Client: The target is a type III secretion protein from Pseudomonas.
Target sequence: MEDELEADPQRLALEQAIQVLRPLRQHRQASAERQQRQMQQTLASSRERLAETRERLGSERQAQLARREALAQQHVDRCLSLDEVELWHNQERAMLDRLAHMRQDIHRQGLAIEQQQHQLQVMQAQAKAAQRAVEKLSCLAEAINDEN
Starting minibinder, the incumbent: SELEKFKEAFSYFKSQPFSKKNLLKLKRAIKKLSKYILKQESEGNLDAKSKAFELYEKFFKLLFKWTKEYKKAKKS

Backbone model:
């Protein structure tokens, strides 16, 4: 007799609850996976910018080697005014200050990348949890059909 | 160490009277110390860079002093 399907209100209520929950959990899964992919793109861009900044630091170091040699050629074998001594000193300090600022920027970018990596790990866990929540509904639906 | 050699060089210059020859030696030492500071920066030896920079400031103060004395000596 087919009355078992019509006369079992607990099974029908559970099946209806599954149908209501499934699209909600699938939406959460899709949203979590989209957020994870967006963070991965952000992290890749941040790593590329850090690599570019490190390359610029290396180029600046090489440029400063050449400029320091030129400054020495301009000042070591020549009689200098007091103003020229101060100018030489200030130019040397400015070059060191530029390197210090570039190192600070690299450090800040590194800290931001660390933060992004931690956020990505959290987003990966959230996406996996959302996937498992959808899978649990599928397993429950199968168990109801098998009358287990 | 190279930093200790620069410290010894400063002590030597500080103990010496001004002369045209010593002024030239001081400028050459400044050139060498400047390169040493850049090398320490590039290798990440920030403590050695900082100590060398403090000494570098002392070298430039002496250079300023001796340049002033050289100008006075040429007037006579």
């Amino acid at each position: 007799m087919e009355d078992e399907l019509e006369a079992d209100p607990q099974r029908l209520a559970l099946e209806q609850a599954i149908q209501v929950l499934r699209p909600l959990r699938q939406h959460r899964q899709a949203s979590a996976e989209r957020q994870q992919r967006q963070m991965q793109q952000t992290l890749a861009s941040s790593r590329e910018r850090l690599a570019e900044t490190r390359e610029r630091l290396g180029s600046e170091r090489q440029a400063q080697l050449a400029r320091r040699e030129a400054l020495a050629q301009q000042h070591v074998d020549r009689c200098l005014s007091l103003d020229e001594v101060e100018l030489w000193h200030n130019q040397e300090r400015a070059m060191l200050d530029r390197l210090a600022h570039m190192r600070q920027d690299i450090h800040r970018q590194g800290l931001a990348i660390e933060q992004q990596q931690h956020q990505l790990q959290v987003m990966q866990a959230q996406a996996k949890a959302a996937q498992r929540a959808v899978e649990k509904l599928s397993c429950l639906a199968e168990a109801i059909n098998d009358e287990n | 160490s190279e930093l200790e050699k620069f410290k010894e060089a400063f002590s030597y210059f500080k103990s010496q009277p001004f002369s045209k020859k010593n002024l030239l030696k001081l400028k050459r030492a400044i050139k060498k110390l400047s390169k040493y500071i850049l090398k320490q920066e590039s290798e990440g030896n920030l403590d050695a860079k900082s100590k060398a920079f403090e000494l570098y400031e002392k070298f430039f103060k002496l250079l300023f002093k001796w340049t002033k004395e050289y100008k006075k000596a040429k007037k006579s």
None of the binders discussed here has been made or assayed; the structures and the effects on binding are all computed predictions.

Client: How does p.Ile30Phe/p.Leu38Ala/p.Glu57Asp/p.Phe64Tyr change affinity for the target?

Consultant: Probably lowers it, by a large margin, so the incumbent stays. In the incumbent, binder Ile30 (helix 2) lies on target Trp88 and Leu38 (helix 2) on Gln64 and Leu65. On helix 3, Glu57 hydrogen-bonds His89 and Phe64 covers Leu82 and Val85. The variant has no dependable modelled placement. Ala38 offers less nonpolar surface, a possible cost, but four swaps together can't be separated.

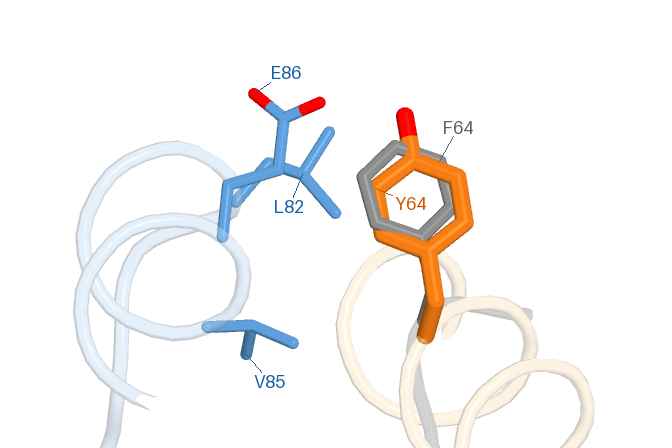
Binder p.Phe64Tyr laid onto the earlier design's pose, with the old side chain gray, the new one orange and target Leu82, Val85 and Glu86 blue. These views use one predicted model apiece and draw its polar contacts as dashes; the discussion ignores those that don't recur across predictions.

Client: I need a binder at least as good as the incumbent. Does the p.Phe60Val variant clear that bar?

Consultant: No, it's predicted to fall far short, and the incumbent stays. Binder Phe60, on helix 3, rests against target Trp88 and His89. With Val60 the model no longer settles on a reliable complex. This is a lone swap, so the loss traces to it; valine is smaller and has no aromatic ring to set against those two, which is the likely reason.

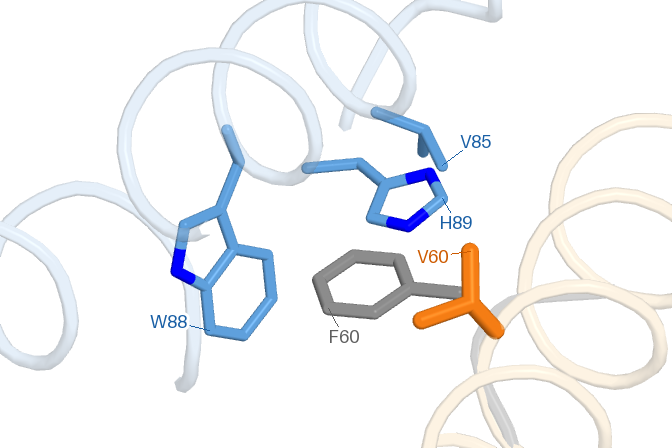
Binder p.Phe60Val laid onto the earlier design's pose, near target Val85, Trp88 and His89.

Client: Assess whether p.Ile37Trp/p.Ser42Trp/p.Phe60Leu/p.Phe64Tyr is likely to gain or lose affinity for the target.

Consultant: Likely to lose affinity, and heavily; the incumbent stays. Before the swaps, helix 2 places Ile37 on target Leu96 and Ser42 on Arg61, while helix 3 places Phe60 on Trp88 and His89 and Phe64 on Leu82 and Val85. Afterward no binding arrangement can be trusted. Leu60 gives up the aromatic ring, as Val60 does, so it is a suspect, but the swaps came as a set.

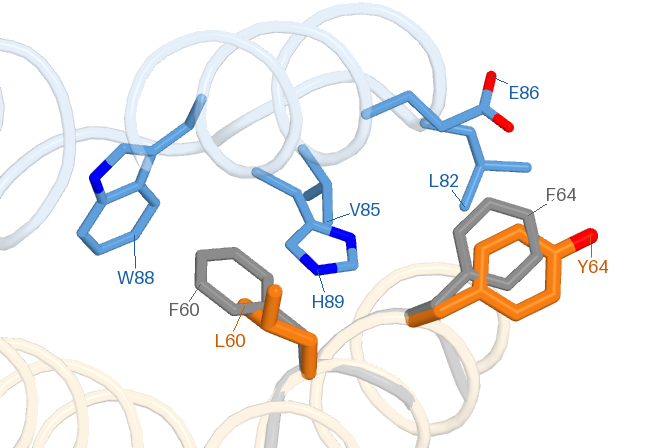
Binder p.Phe64Tyr and p.Phe60Leu laid onto the earlier design's pose, near target Leu82, Val85, Glu86, Trp88 and His89.

Client: Would the p.Lys49Asn variant bind the target weaker than the incumbent, or stronger?

Consultant: Probably neither; the two are predicted roughly equal, and the incumbent stays. Lys49, at the start of helix 3, only grazes target Ala100, and Asn49 only grazes Arg103. Elsewhere, binder Leu38 loses its contact with Gln64, and Glu41 loses a backbone hydrogen bond to Arg103. A side chain this peripheral probably has little to give or lose.

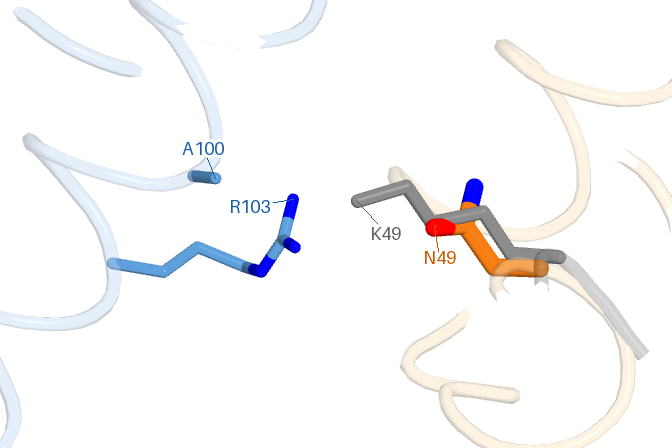
Binder p.Lys49Asn near target Ala100 and Arg103.

Client: How does p.Ser42Thr change affinity for the target?

Consultant: Probably leaves it unchanged, so the incumbent stays. Residue 42 is on binder helix 2, where serine touches target Arg61, and threonine does the same. The swap adds one methyl group and keeps the hydroxyl, a small change in chemistry that fits the flat prediction.

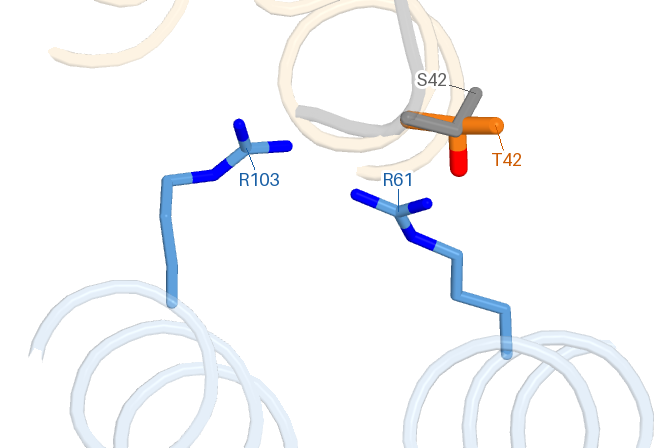
Binder p.Ser42Thr near target Arg61 and Arg103.

Client: I need a binder at least as good as the incumbent. Does the p.Leu24Tyr/p.Ser42Gly/p.Lys71Arg/p.Lys74Val variant clear that bar?

Consultant: Yes, it's predicted to match it, though without an advance, so the incumbent stays. On helix 2, Tyr24 keeps leucine's contact with target Val76, while Gly42 leaves only a faint touch on Arg61 and Arg103. On helix 3, Arg71 settles on Ser81, which Lys71 merely brushed, and residue 74 has no lasting contact either way. Binder Glu41 also loses a backbone hydrogen bond to Arg61. Small gains and losses may offset one another.

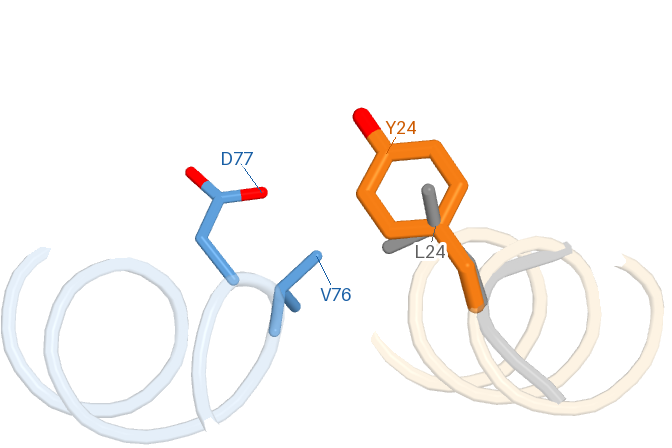
Binder p.Leu24Tyr near target Val76 and Asp77.

Client: Assess whether p.Leu38Tyr/p.Glu41Met/p.Thr67His/p.Tyr70Leu is likely to gain or lose affinity for the target.

Consultant: Likely neither; affinity probably holds, but in a different pose, and the incumbent stays. In the incumbent's pose, helix 2 sets Leu38 on target Gln64 and Leu65, and Glu41 in salt bridges with Arg61 and Arg103; helix 3 sets Thr67 on Leu82 and Val85, and Tyr70 on Cys79. In the new one, Tyr38 meets target Val20, Met41 just grazes target Leu24, His67 touches Arg11 and Leu14 and hydrogen-bonds Glu147, and Leu70 meets Gln10. Met41 can't form glutamate's salt bridges, which may weaken the original arrangement. The result therefore says little about these swaps at the original site.

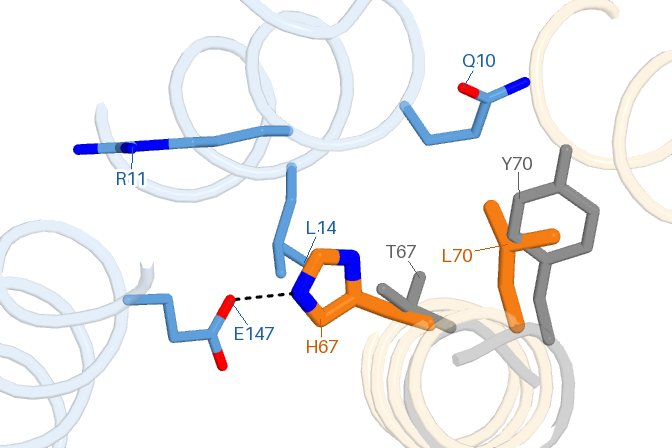
Binder p.Thr67His and p.Tyr70Leu in the new pose, with the old binder laid over it, near target Gln10, Arg11, Leu14 and Glu147.

Client: Would the p.Lys31Arg/p.Leu63Gln/p.Phe64Glu/p.Lys74Ile variant bind the target weaker than the incumbent, or stronger?

Consultant: Weaker, most likely, and by a lot; the incumbent stays. Lys31, on helix 2, pairs with target Glu69 and touches Ala72. On helix 3, Leu63 covers Val85 and Trp88, Phe64 covers Leu82 and Val85, and Lys74 has no steady partner. The variant yields no convincing complex. Gln63 and Glu64 put polar groups against largely nonpolar neighbors, a plausible cost, though no single swap can be blamed.

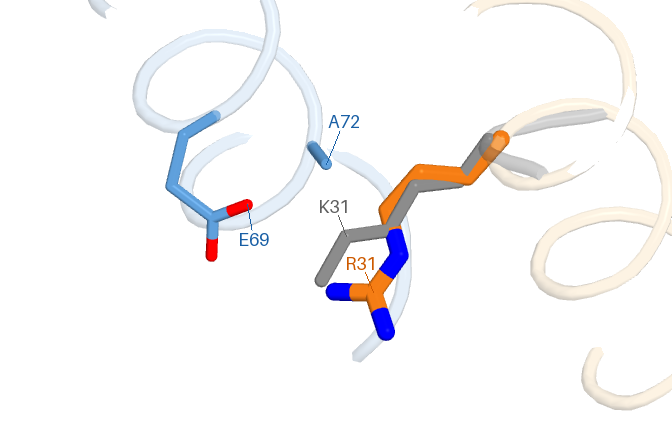
Binder p.Lys31Arg laid onto the earlier design's pose, near target Glu69 and Ala72.

Client: How does p.Lys27Met/p.Lys49Tyr/p.Phe53Met/p.Phe64Tyr change affinity for the target?

Consultant: Probably leaves it unchanged, and the incumbent stays. On helix 2, Lys27 hydrogen-bonds the backbone of target His75 and Arg78; Met27 gives that up but lies on Val76, Leu80 and Trp88. On helix 3, Tyr49 barely reaches Leu96, Met53 keeps Leu96 but drops Arg93, and Tyr64 trades Leu82 for Glu86 while holding Val85. Binder Arg28 gains a salt bridge with Asp77, while Leu46 loses Arg103. New nonpolar contact may make up for the lost hydrogen bonds.

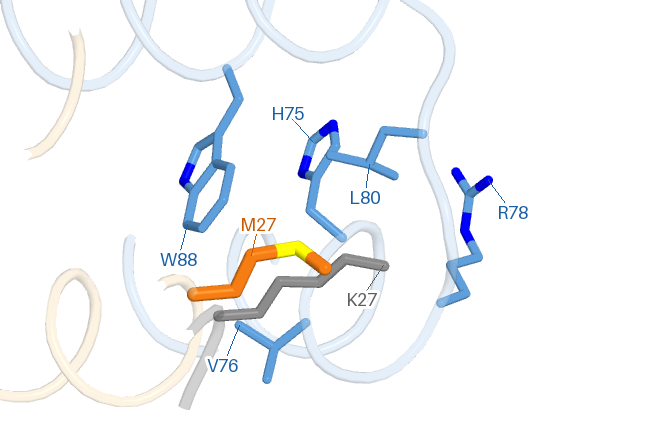
Binder p.Lys27Met near target His75, Val76, Arg78, Leu80 and Trp88.

Client: I need a binder at least as good as the incumbent. Does the p.Phe64Tyr variant clear that bar?

Consultant: Yes, it's predicted to match it, and the incumbent stays. On helix 3, Tyr64 keeps phenylalanine's contact with target Leu82 but loses Val85, while binder Arg28 gains a salt bridge with Asp77. Tyrosine retains the aromatic ring, which probably explains the tolerance. Alone, then, this swap does not reproduce the collapse of the two earlier sets that contained it.

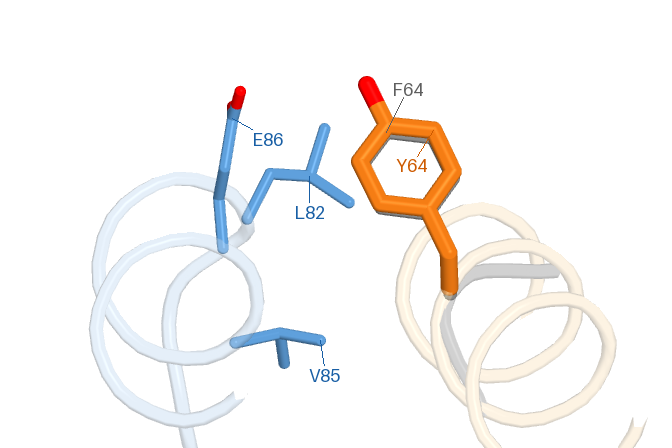
Binder p.Phe64Tyr near target Leu82, Val85 and Glu86.

Client: Assess whether p.Lys27Thr is likely to gain or lose affinity for the target.

Consultant: Likely to gain affinity, so this variant becomes the incumbent and Thr27 carries forward. Lys27, on helix 2, hydrogen-bonds the backbone of target His75 and Arg78 and touches Val76 and Trp88. Thr27 instead hydrogen-bonds the backbone of Asp77 and keeps Trp88. Nearby, binder Lys20 and Leu23 reach Cys79, and Leu24 moves from Val76 to Asp77; against that, Lys31 loses its salt bridge with Glu69 and Leu38 its contact with Gln64. Threonine may suit the spot by being compact yet still able to hydrogen-bond, but the mixed contacts don't prove it.

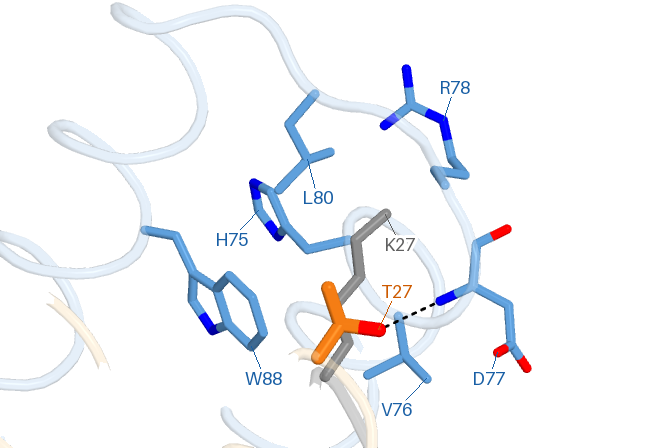
Binder p.Lys27Thr near target His75, Val76, Asp77, Arg78, Leu80 and Trp88.

Client: Would the p.Leu24Phe/p.Phe60Trp/p.Phe64Lys/p.Tyr70Glu variant bind the target weaker than the incumbent, or stronger?

Consultant: Probably neither; they are predicted roughly equal, and the Thr27 design stays the incumbent. Phe24, on helix 2, keeps target Asp77 and Arg78 and adds Cys79. On helix 3, Trp60 holds Trp88 and His89 and adds Val85 and Glu92; Lys64 keeps Leu82 and Val85, pairs with Glu86 and hydrogen-bonds His89; Glu70 only brushes Cys79, where Tyr70 made fuller contact. Trp60 preserves aromatic character, and Lys64 has a charge opposite to Glu86's, which may be why the set is tolerated.

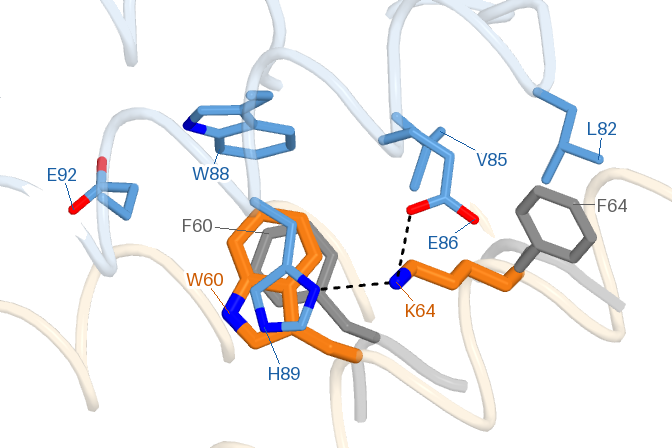
Binder p.Phe64Lys and p.Phe60Trp near target Leu82, Val85, Glu86, Trp88, His89 and Glu92.

Client: How does p.Phe60Lys change affinity for the target?

Consultant: Probably lowers it, drastically, and the incumbent stays. Phe60 on helix 3 is the residue resting on target Trp88 and His89, and with Lys60 the model finds no trustworthy complex. Like Val60, Lys60 lacks an aromatic ring, and it also brings a charge; either could explain the loss, which here belongs to one swap.

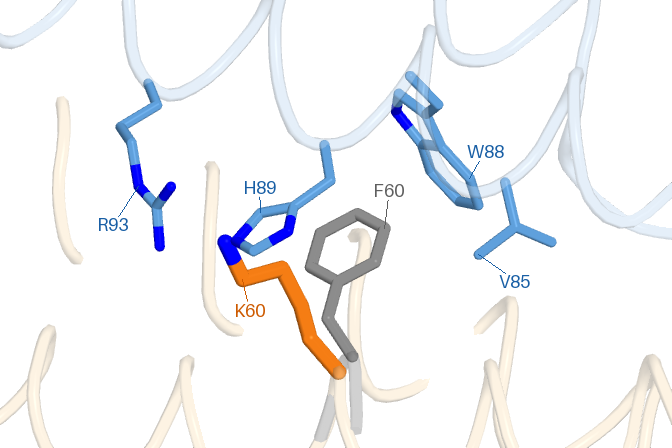
Binder p.Phe60Lys laid onto the earlier design's pose, near target Val85, Trp88, His89 and Arg93.

Client: I need a binder at least as good as the incumbent. Does the p.Lys14Asn variant clear that bar?

Consultant: Yes, it's predicted to match it, and the incumbent stays. Residue 14 is on helix 1, and neither lysine nor asparagine has a lasting contact with the target. Removing a positive charge there probably matters little because the position is away from the interface.

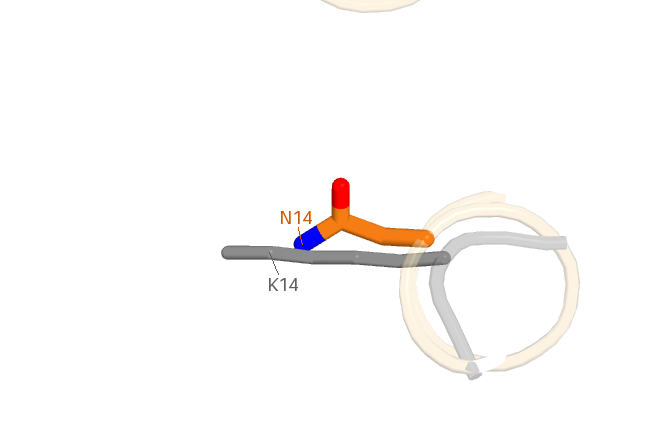
Binder p.Lys14Asn, with no target residue close enough to be drawn.

Client: Assess whether p.Lys31Glu/p.Lys35Glu/p.Glu57Gln/p.Phe64Glu is likely to gain or lose affinity for the target.

Consultant: Likely to lose affinity, by a wide margin; the incumbent stays. On helix 2, Lys31 touches target Ala72 and Val76, and Lys35 has no steady contact. On helix 3, Glu57 hydrogen-bonds His89 and pairs with Arg93, and Phe64 covers Leu82 and Val85. The variant's modelled complex is unreliable. New negative charges near target Glu69 and Glu86 may repel, and Gln57 cannot keep the Arg93 salt bridge, but the shares are unknown.

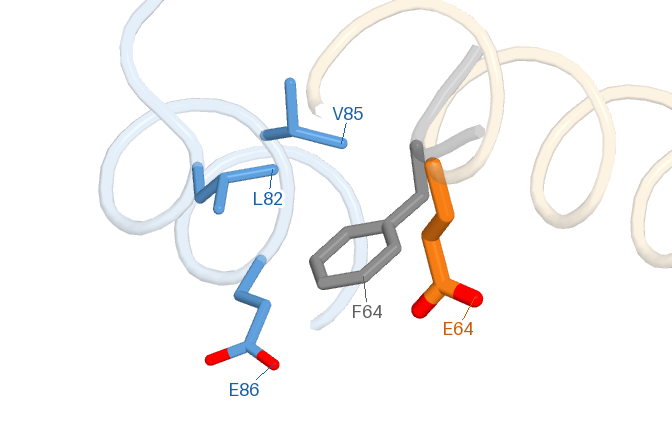
Binder p.Phe64Glu laid onto the earlier design's pose, near target Leu82, Val85 and Glu86.

Client: Would the p.Arg28Ile/p.Lys31Ala/p.Ser42Lys/p.Leu46Asp variant bind the target weaker than the incumbent, or stronger?

Consultant: Probably neither; the prediction is roughly equal, and the incumbent stays. On helix 2, Ile28 loses arginine's salt bridge with target Asp77 and lies on Val76, Ala31 only skims Ala72, Val76 and Trp88, and Lys42 still touches Arg61. Asp46, on helix 3, exchanges leucine's packing on Arg103 for a salt bridge. Binder Leu23 loses Cys79, and Glu41 a backbone hydrogen bond to Arg103. One salt bridge gained for one lost may roughly balance.

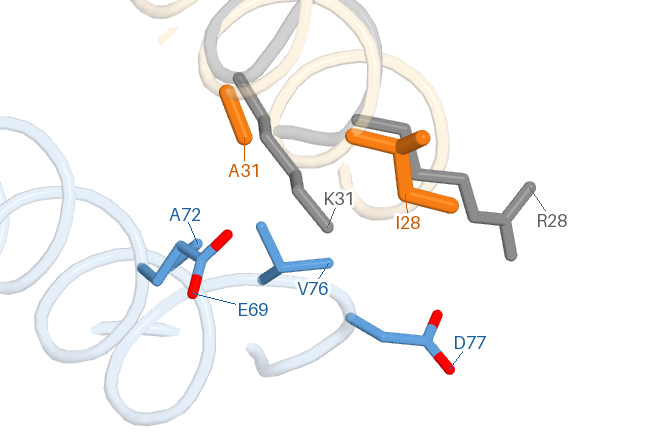
Binder p.Lys31Ala and p.Arg28Ile near target Glu69, Ala72, Val76 and Asp77.

Client: How does p.Lys31His/p.Lys35Leu/p.Leu46Phe/p.Lys49Tyr change affinity for the target?

Consultant: Probably raises it, so this variant becomes the incumbent, with all four swaps added to Thr27. On helix 2, His31 keeps target Ala72 and Val76 and adds Glu69, while Leu35 gains contact with Arg68 where Lys35 had none. On helix 3, Phe46 stays on Arg103, and Tyr49 skims Leu96 and Arg103. Binder Leu38 also regains Gln64, though Ser34 loses hydrogen bonds to Arg68 and Glu92. Extra nonpolar and aromatic surface may help, but credit can't be divided among the four.

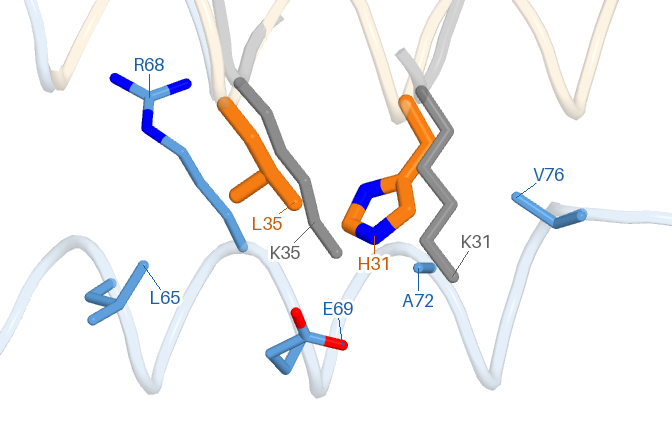
Binder p.Lys31His and p.Lys35Leu near target Leu65, Arg68, Glu69, Ala72 and Val76.

Client: Which design is best overall?

Consultant: The last one, carrying Thr27, His31, Leu35, Phe46 and Tyr49. It is predicted to bind far better than the starting design.
Final sequence: SELEKFKEAFSYFKSQPFSKKNLLKLTRAIHKLSLYILKQESEGNFDAYSKAFELYEKFFKLLFKWTKEYKKAKKS

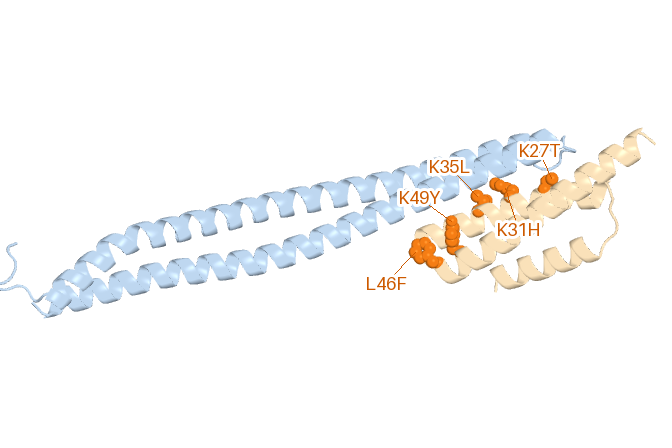
The whole final complex, target pale blue and binder pale orange, with the side chains that differ from the start as orange spheres.

Client: What does this target want from a binder?

Consultant: The predictions favor two binder helices, 2 and 3, laid along the target's helices and the loop at 76 to 81. The clearest demand is at binder 60: a large aromatic side chain against target Trp88 and His89. Valine and lysine each fail there alone, while tryptophan is tolerated within a set. Position 64, over Leu82 and Val85, is more forgiving: phenylalanine or tyrosine serves, lysine holds up in a set, and glutamate appears only in sets that fail, so it is best avoided near Glu86.

At 27, a compact hydrogen-bonding threonine is the one single swap predicted to help. Histidine at 31, leucine at 35, phenylalanine at 46 and tyrosine at 49 are favored as a group, with their separate worth unknown. Keeping Leu63 on Val85 and Trp88, Glu57 by His89 and Arg93, and Glu41 by Arg61 and Arg103 looks prudent, though swaps there were only tried in company. Positions 42 and 14 tolerate small polar changes, so they offer little leverage. Above all, avoid trading away the aromatic ring at 60, and be wary of adding negative charge beside the target's Glu69 and Glu86.